# Side-chain swaps in a minibinder against a DUF937 protein

Our target was a bacterial protein containing a DUF937 domain, and the sequence shown may be just one domain of it.

Target sequence: MGLFDQIVSAIDNPNLQASTGQLGGILNTVQSLSNAQGANPESTQTAVGVVGKHVRSALKSQPSGGQAQALVDQYSGTGTNPEAVNTLFSEGQQQQMVQEISQRTGLDSKAIAGMLPMLVPLVLNLLNSGSQSKDPRQGGNPVLNSFLDSNGDGDVDVSDAMRMAGQFLSKR

The site was mostly helical and rich in hydrophobic side chains, with some polar and charged residues among them. We started from a 69-residue minibinder with three helices.

Starting binder: SSSSKRKKRRKELEELKQKFLELIREAKKKGDKEEVRELRRGAIPLIIMFIFSGDYFKEAKELLDVLKQ

Structure prediction before any mutation:
């Protein structure tokens, strides 16, 4: 069962909280960050993807899915939060993230490090957009669960999502 | 010869985006609130996957803009 199929099955529940408003806020924040850093949009997109990969690893290292969800709830947002970065990542892990983004984008390492306090909460906010309720203790988070269960190969996961979306549309 | 699987995938994504846009616009013109809601639900996981891929942010934004109408 692919990631998209798991997410679609979960969002058929009328209690799901994923919303266009949360996703719109996330995308607007990414655009503002690109503008503020003088980065082109492709560079910021790459940074989001790299941060997402590292956030996945940090959340997978939590003792339980409940503890991973608690971090998502506590640190998700569209503002700046250095505490989110420092709680999820050691100084060495932050440096690895910065170096990977720098190598792929050509952005200055200092600029990338300045982006992390906003990018990390933003990635968590994207994961939190799939929560089934406002109270994480009462509902599941199918987006977070699928994210943690995926093999992390973005090309395969996107291909599965496209196939399922095509099937969804063909029934209409 | 064709350049890569990524180029083919981007074309397929654009086609899916256009199908979502067309169906949502049509449902809105008909005032079919239930169909708009179902289309929005079906599009959200695709938007999330576009964002996490790191390569399809433009497609994610464009589809989301249609859902917000």
């Amino acid at each position: 069962m692919g990631l998209f199929d798991q997410i679609v099955s979960a969002i058929d529940n009328p209690n799901l909280q994923a919303s266009t408003g949360q996703l719109g806020g996330i995308l607007n924040t990414v655009q503002s960050l690109s503008n503020a850093q003088g980065a082109n949009p492709e560079s910021t997109q790459t940074a989001v993807g790299v941060v997402g990969k590292h956030v996945r690893s940090a959340l997978k290292s939590q003792p339980s899915g409940g503890q991973a969800q608690a971090l998502v709830d506590q640190y998700s947002g569209t503002g700046t939060n250095p505490e989110a970065v420092n709680t999820l990542f050691s100084e060495g892990q932050q440096q690895q993230m910065v170096q990977e983004i720098s190598q792929r984008t050509g952005l200055d390492s200092k600029a990338i490090a300045g982006m992390l306090p906003m990018l990390v909460p933003l990635v968590l906010n994207l994961l939190n957009s799939g929560s089934q309720s406002k109270d994480p203790r009462q509902g599941g988070n199918p987006v977070l669960n699928s994210f943690l269960d995926s093999n992390g190969d973005g090309d395969v996961d996107v291909s599965d999502a496209m196939r399922m979306a095509g099937q969804f549309l063909s029934k209409r | 010869s064709s350049s890569s699987k990524r180029k083919k995938r981007r074309k397929e994504l654009e086609e899916l985006k256009q199908k979502f846009l067309e169906l949502i616009r049509e449902a809105k013109k008909k005032g079919d609130k239930e169909e708009v809601r179902e289309l929005r639900r079906g599009a959200i996981p695709l938007i999330i996957m576009f964002i996490f891929s790191g390569d399809y942010f433009k497609e994610a934004k464009e589809l989301l803009d249609v859902l917000k109408q």

Nothing here was measured: the structures and the binding outcomes were all computed predictions. A script chose the swaps, always in the binder, and each variant was compared with its parent, the best design up to that point.

## 1. G42Y and F52L

We began on helix 2, with G42Y and F52L. The glycine had only grazed the target's F4 and F168, while the phenylalanine lay against its L126, L127 and F147.

With both swaps applied, predicted binding strengthened greatly, and this variant became the parent. Y42 settled against the target's F4, V8 and F168, and L52 kept L126 and F147 while trading L127 for V156. The tyrosine plausibly filled space that glycine had left empty, though we could not divide the credit between the swaps.

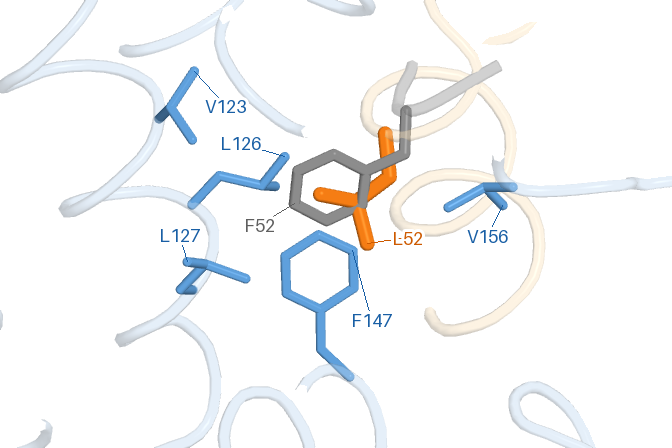
F52L beside target L126, L127, F147 and V156, with the old side chain gray, the new one orange and target residues blue. Only one of the repeated predictions is pictured each time, with dashes for its possible hydrogen bonds; some don't hold up in repeat predictions, and the text doesn't count them.

## 2. F57Y

F57Y added a hydroxyl on helix 3, where the ring had rested against the target's L27, V30, Q45 and V48.

Against the parent, the variant lost out in predicted binding. Y57 reached the target's P41 but gave up V48 and a backbone hydrogen bond to Q45. The hydroxyl may have been awkward to accommodate on this largely nonpolar patch.

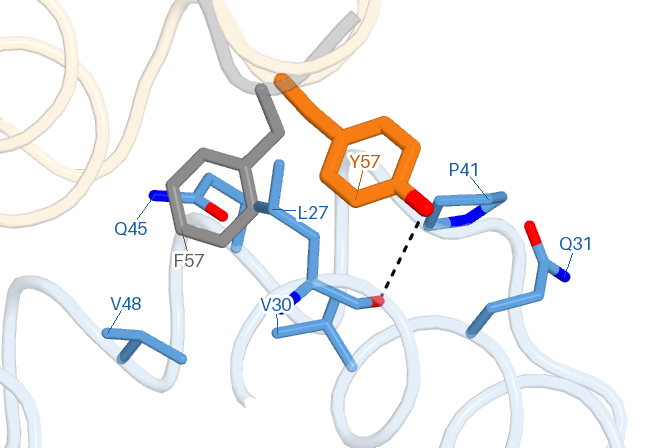
F57Y with target L27, V30, P41, Q45 and V48.

## 3. E12Q and R41A

Next came E12Q on helix 1 and R41A on helix 2. E12 had brushed the target's M162, and R41 had leaned on its V8 and L16.

This binder was predicted to bind far more weakly, so we kept the parent. Q12 made fuller contact with M162, but A41 hardly reached the target's L16 and lost V8. Removing arginine's long side chain was the likelier cost, although neither swap was tested alone.

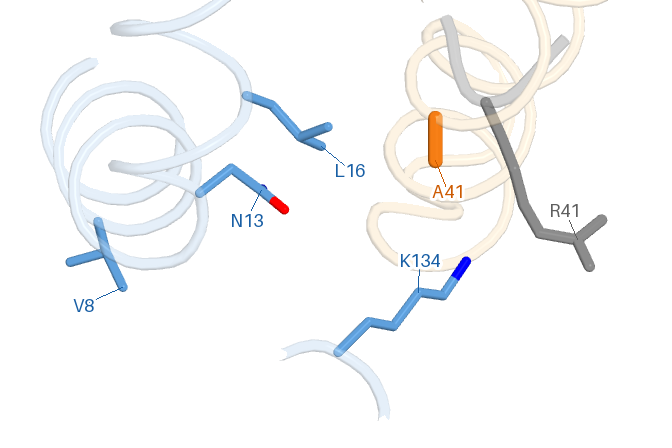
R41A with target V8, N13 and L16.

## 4. L64N

L64N put a polar amide on helix 3, in place of a leucine that had touched the target's T20 and L23.

With this swap, the modelled interaction strengthened, and we carried N64 forward. The asparagine stayed against the target's T20 and formed a hydrogen bond to its backbone, while the binder's I44, I48 and A60 found new nonpolar partners. A well-placed hydrogen bond, perhaps helped by that resettling, seemed to outweigh the lost leucine contact.

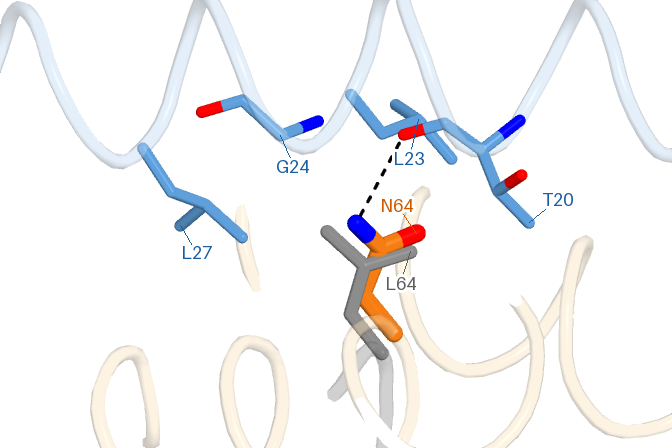
L64N with target T20, L23, G24 and L27.

## 5. I44V and K61L

Here I44V on helix 2 was paired with K61L on helix 3. The isoleucine had sat against the target's I11 and L23, and the lysine had only skimmed its L27 and N28.

In predicted binding, the advantage went to the parent. L61 gained a hold on the target's L27, but V44 lost I11 and kept only faint contact with T20 and L23. Valine may have been too short, though the lysine swap could also have contributed.

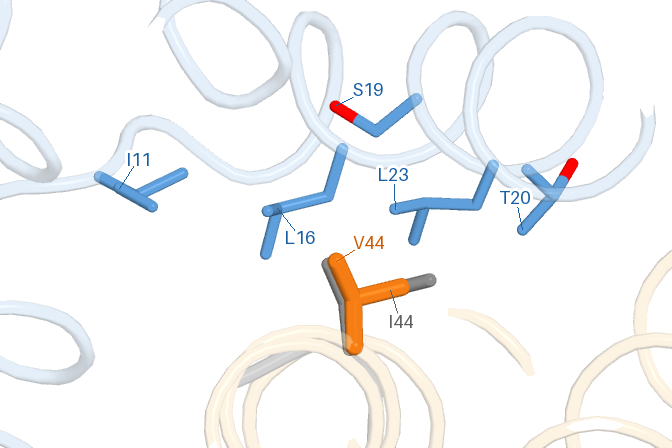
I44V with target I11, T20 and L23.

## 6. L13M and L67F

Two leucines changed, through L13M on helix 1 and L67F on helix 3. They had contacted the target's M162 and T20, respectively.

This binder was expected to bind about as strongly as the parent, which stayed in place. M13 preserved the M162 contact, while the F67 ring scarcely met T20. Methionine probably served much as leucine had, and the ring offered no evident gain.

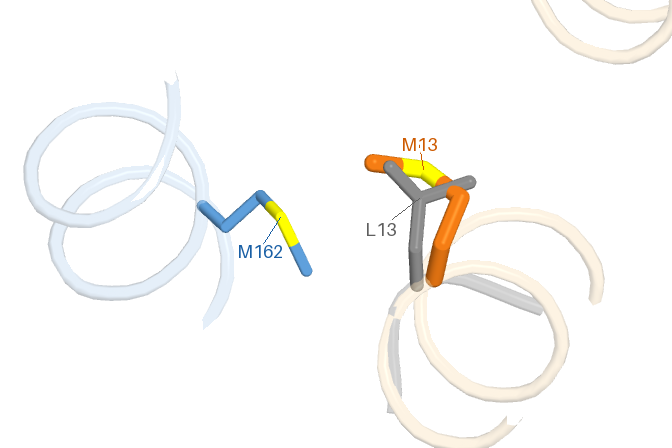
L13M with target M162.

## 7. R40S and F57V

R40S shortened a helix 2 residue that had touched the target's Q17. Alongside it, F57V removed the ring lying against the target's L27, V30, Q45 and V48.

With these swaps, predicted binding was roughly unchanged, and neither was kept. S40 just brushed the target's P14 and L16, and V57 retained only Q45, including the backbone hydrogen bond. The contacts did not explain why so much could be lost so cheaply. A small nonpolar residue may have been tolerable at 57, or R40S may have compensated.

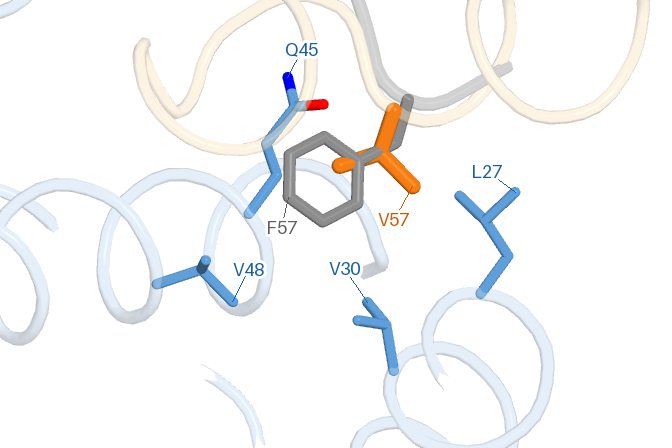
F57V with target L27, V30, Q45 and V48.

## 8. K19Y and R37A

K19Y and R37A removed two positive charges. K19, on helix 1, had lain against the target's L169, while R37, on helix 2, had formed a salt bridge with its D12.

The comparison of predicted binding favored the parent. Y19 touched the same leucine, but A37 had no steady partner. Losing the salt bridge was a plausible cause, though the pairing left that uncertain.

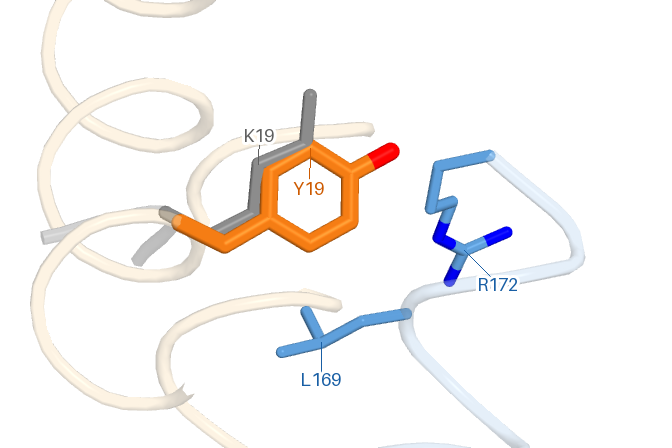
K19Y with target L169 and R172.

## 9. F50M

F50M exchanged a ring for a flexible chain on helix 2, where the phenylalanine had covered the target's V158.

This variant was predicted to bind more weakly and was set aside. M50 only glanced off V158, and the binder's L46, I48 and S53 also lost contacts. The broad, rigid ring probably helped to seat this stretch of helix.

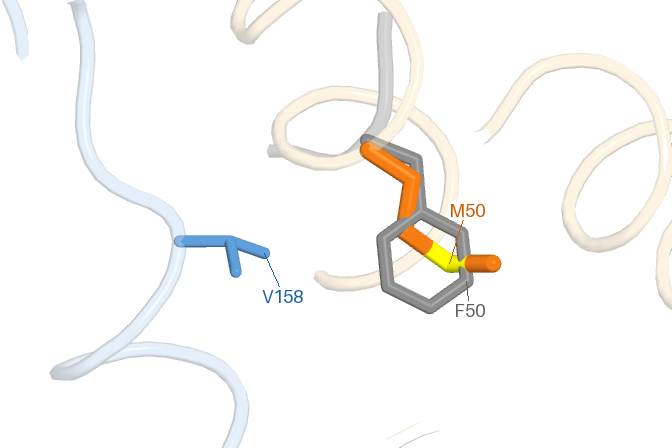
F50M with target V158.

## 10. I44R

I44R introduced a charge where the binder's isoleucine had nestled against the target's I11 and L23.

With arginine there, predicted binding weakened sharply, and the parent stood. R44 still touched both residues, but gained no salt bridge. The likely lesson was that contact alone was not enough: a charged group pays to shed its water, and these hydrophobic neighbors offered little in return.

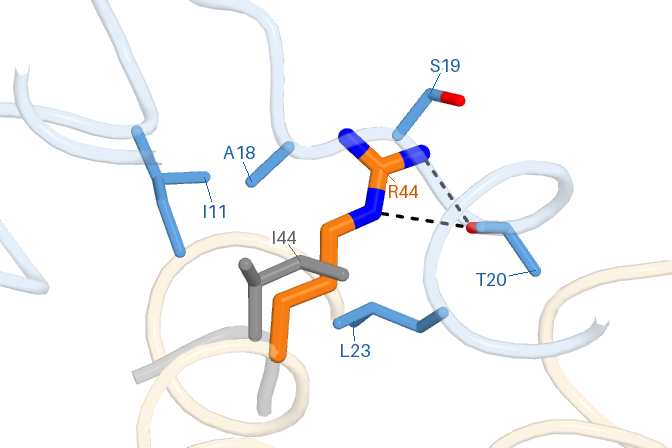
I44R with target I11, T20 and L23.

## 11. R41K and L67S

We then had R41K with L67S. In this parent, R41 formed a salt bridge with the target's D12, and L67 rested on its T20.

In predicted binding, the parent came out ahead. K41 lost the salt bridge and hardly touched the target's V8, while S67 kept only a trace of the T20 contact. Together with the alanine variant, this suggested that position 41 depended on arginine's reach and shape as well as its charge, but both tests included a second swap.

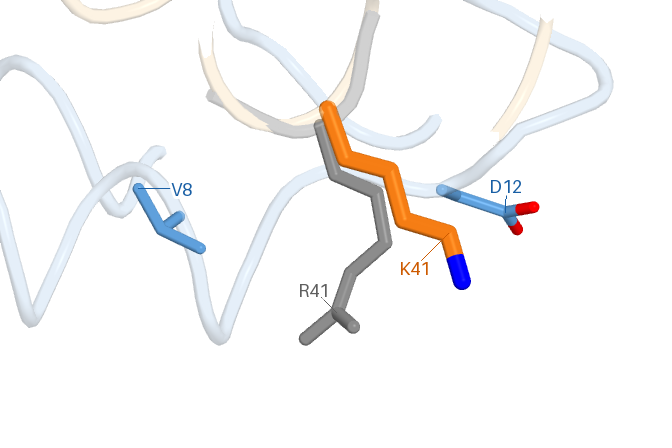
R41K with target V8 and D12.

## 12. L39I and F57W

L39I altered a helix 2 residue next to the target's F168. F57W enlarged the ring facing the target's L27, V30, Q45 and V48.

This binder was expected to bind much more weakly, and we dropped it. I39 kept F168, while W57 gained the target's I26 but lost V48 and the backbone hydrogen bond to Q45. That echoed tyrosine and hinted that rings larger than phenylalanine fitted poorly, although L39I could have shared the blame.

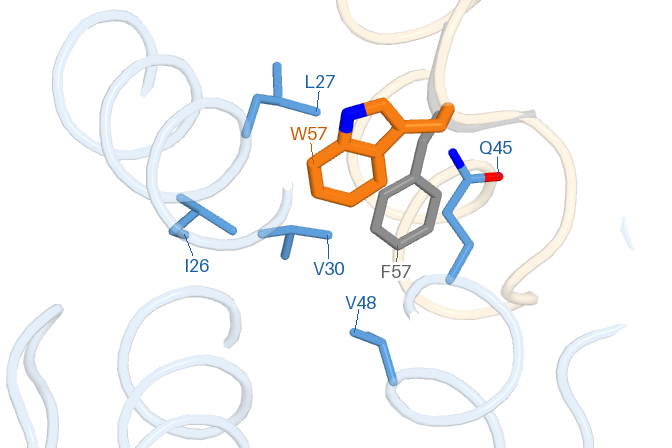
F57W with target I26, L27, V30, Q45 and V48.

## 13. L16A and L23M

On helix 1 came L16A and L23M. The binder's L16 had spanned the target's M162, A165 and L169, and the binder's L23 had touched R172.

With both applied, the modelled interaction weakened greatly, so the leucines stayed. A16 only just reached M162, and M23 moved to L169. Alanine probably left a hydrophobic surface uncovered, though its effect was not isolated.

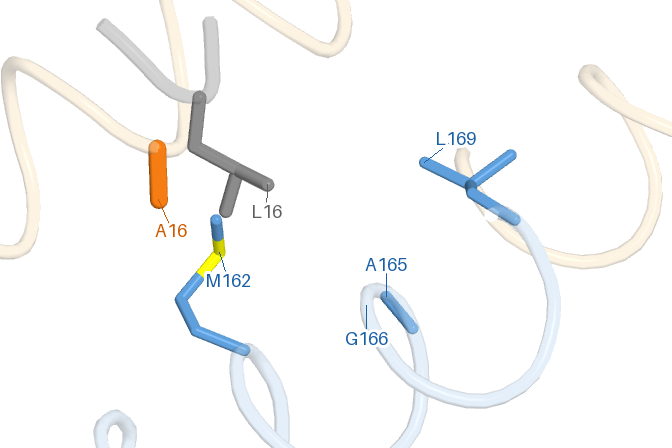
L16A with target M162, A165 and L169.

## 14. F57Q

F57Q offered a polar side chain to the target's L27, V30, Q45 and V48, the phenylalanine's partners.

Predicted binding was better for the parent. Q57 held only Q45, with the backbone hydrogen bond intact. Valine had kept those same contacts and tied, albeit alongside R40S, so glutamine's polarity may have mattered more than the missing ring.

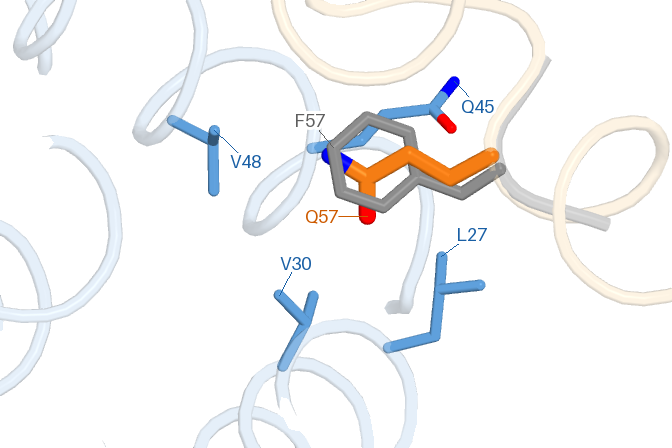
F57Q with target L27, V30, Q45 and V48.

## 15. P45W

P45W placed the largest side chain in the middle of helix 2, where proline had fitted against the target's F4, I7 and V8.

This variant was predicted to bind far more weakly and was not retained. W45 kept F4, left I7 and V8, and reached the target's S146, A161 and M164, with a hydrogen bond to S146. Despite these new partners, the ring was probably too bulky for the space that proline had occupied.

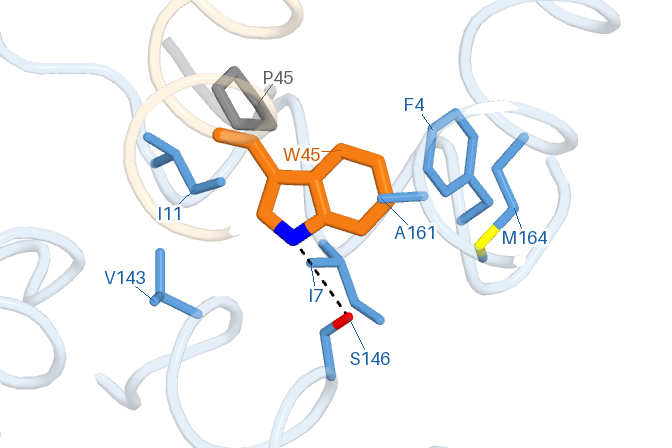
P45W with target F4, I7, S146, A161 and M164.

## 16. P45A and Y56F

P45A changed the same proline, again from its seat against the target's F4, I7 and V8. Y56F removed a hydroxyl from a loop residue touching the target's V158.

With this pair, predicted binding strengthened, and the variant became the parent. Both new residues kept their predecessors' partners, so those contacts did not explain the gain. Alanine may have made a more regular helix while staying small, and phenylalanine may have suited V158 better. The binder's R41 also gained a hydrogen bond to the backbone of the target's V8.

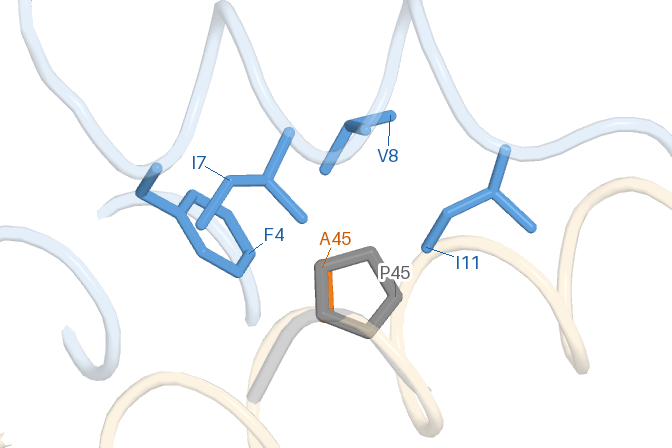
P45A with target F4, I7, V8 and I11.

## 17. L16E and L46F

L16E put a charge on helix 1, where leucine now touched the target's M162. L46F enlarged a helix 2 residue lying against the target's F4, A161 and A165.

In predicted binding, the parent won by a wide margin. E16 made only glancing contact with the target's M162 and G166, while F46 kept its partners and added M162. As with alanine, losing the hydrophobic side chain at 16 was a likely cost, but crowding by F46 remained possible.

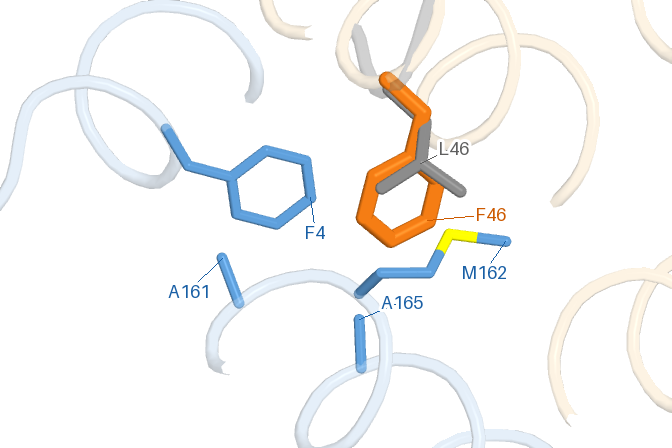
L46F with target F4, A161, M162 and A165.

## 18. F20V and L52M

F20V shrank a helix 1 residue next to the target's L169. L52M changed the helix 2 leucine that met the target's L126, F147 and V156.

This binder was predicted to bind much more weakly, and the parent remained. Both new residues kept the same partners, so the contacts gave no explanation. Valine's poorer fit in a helix or methionine's flexibility might have contributed.

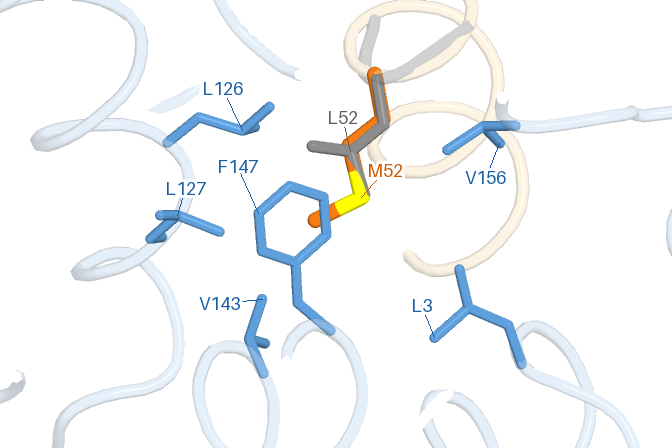
L52M with target L126, F147 and V156.

## What this target wanted

The best design overall was variant 16, carrying G42Y, P45A, F52L, Y56F and L64N. It was predicted to bind far better than the starting design, and its interface was modelled with confidence.

Best binder: SSSSKRKKRRKELEELKQKFLELIREAKKKGDKEEVRELRRYAIALIIMFILSGDFFKEAKELNDVLKQ

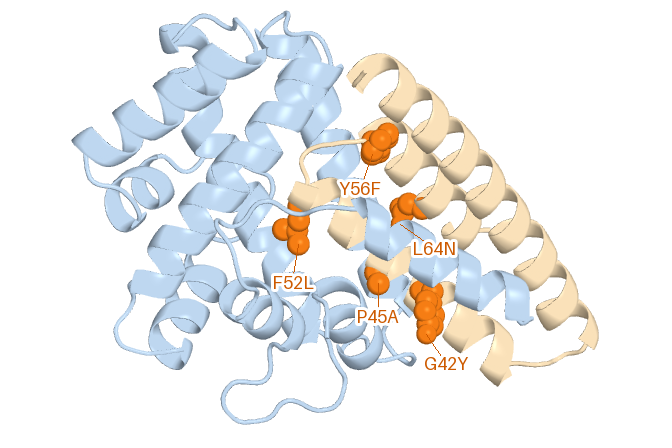
The whole final complex, with the target pale blue, the binder pale orange and side chains that differ from the start as orange spheres.

The predictions favored a hydrophobic face on binder helix 2, with each side chain sized to its place. That meant tyrosine at 42 against the target's F4, V8 and F168, isoleucine at 44 beside I11, a small residue at 45, phenylalanine at 50 over V158, and leucine at 52 near L126 and F147. The binder's L46, I48, M49 and I51 completed that face, though the last three were never varied.

On either side, the predictions favored nonpolar residues: the binder's L16 and F20 against the target's M162 and L169, F56 against V158, and F57 against L27, V30 and V48. Polar groups seemed useful where they had partners, as when the binder's N64 bonded to the backbone of target T20, and its R41 to the backbones of V8 and I11.

The clearest things to avoid, from single swaps, were arginine at 44, tryptophan at 45, methionine at 50, and tyrosine or glutamine at 57. More tentatively, because the swaps came in pairs, the predictions argued against replacing the binder's L16 or R41, or putting tryptophan at 57.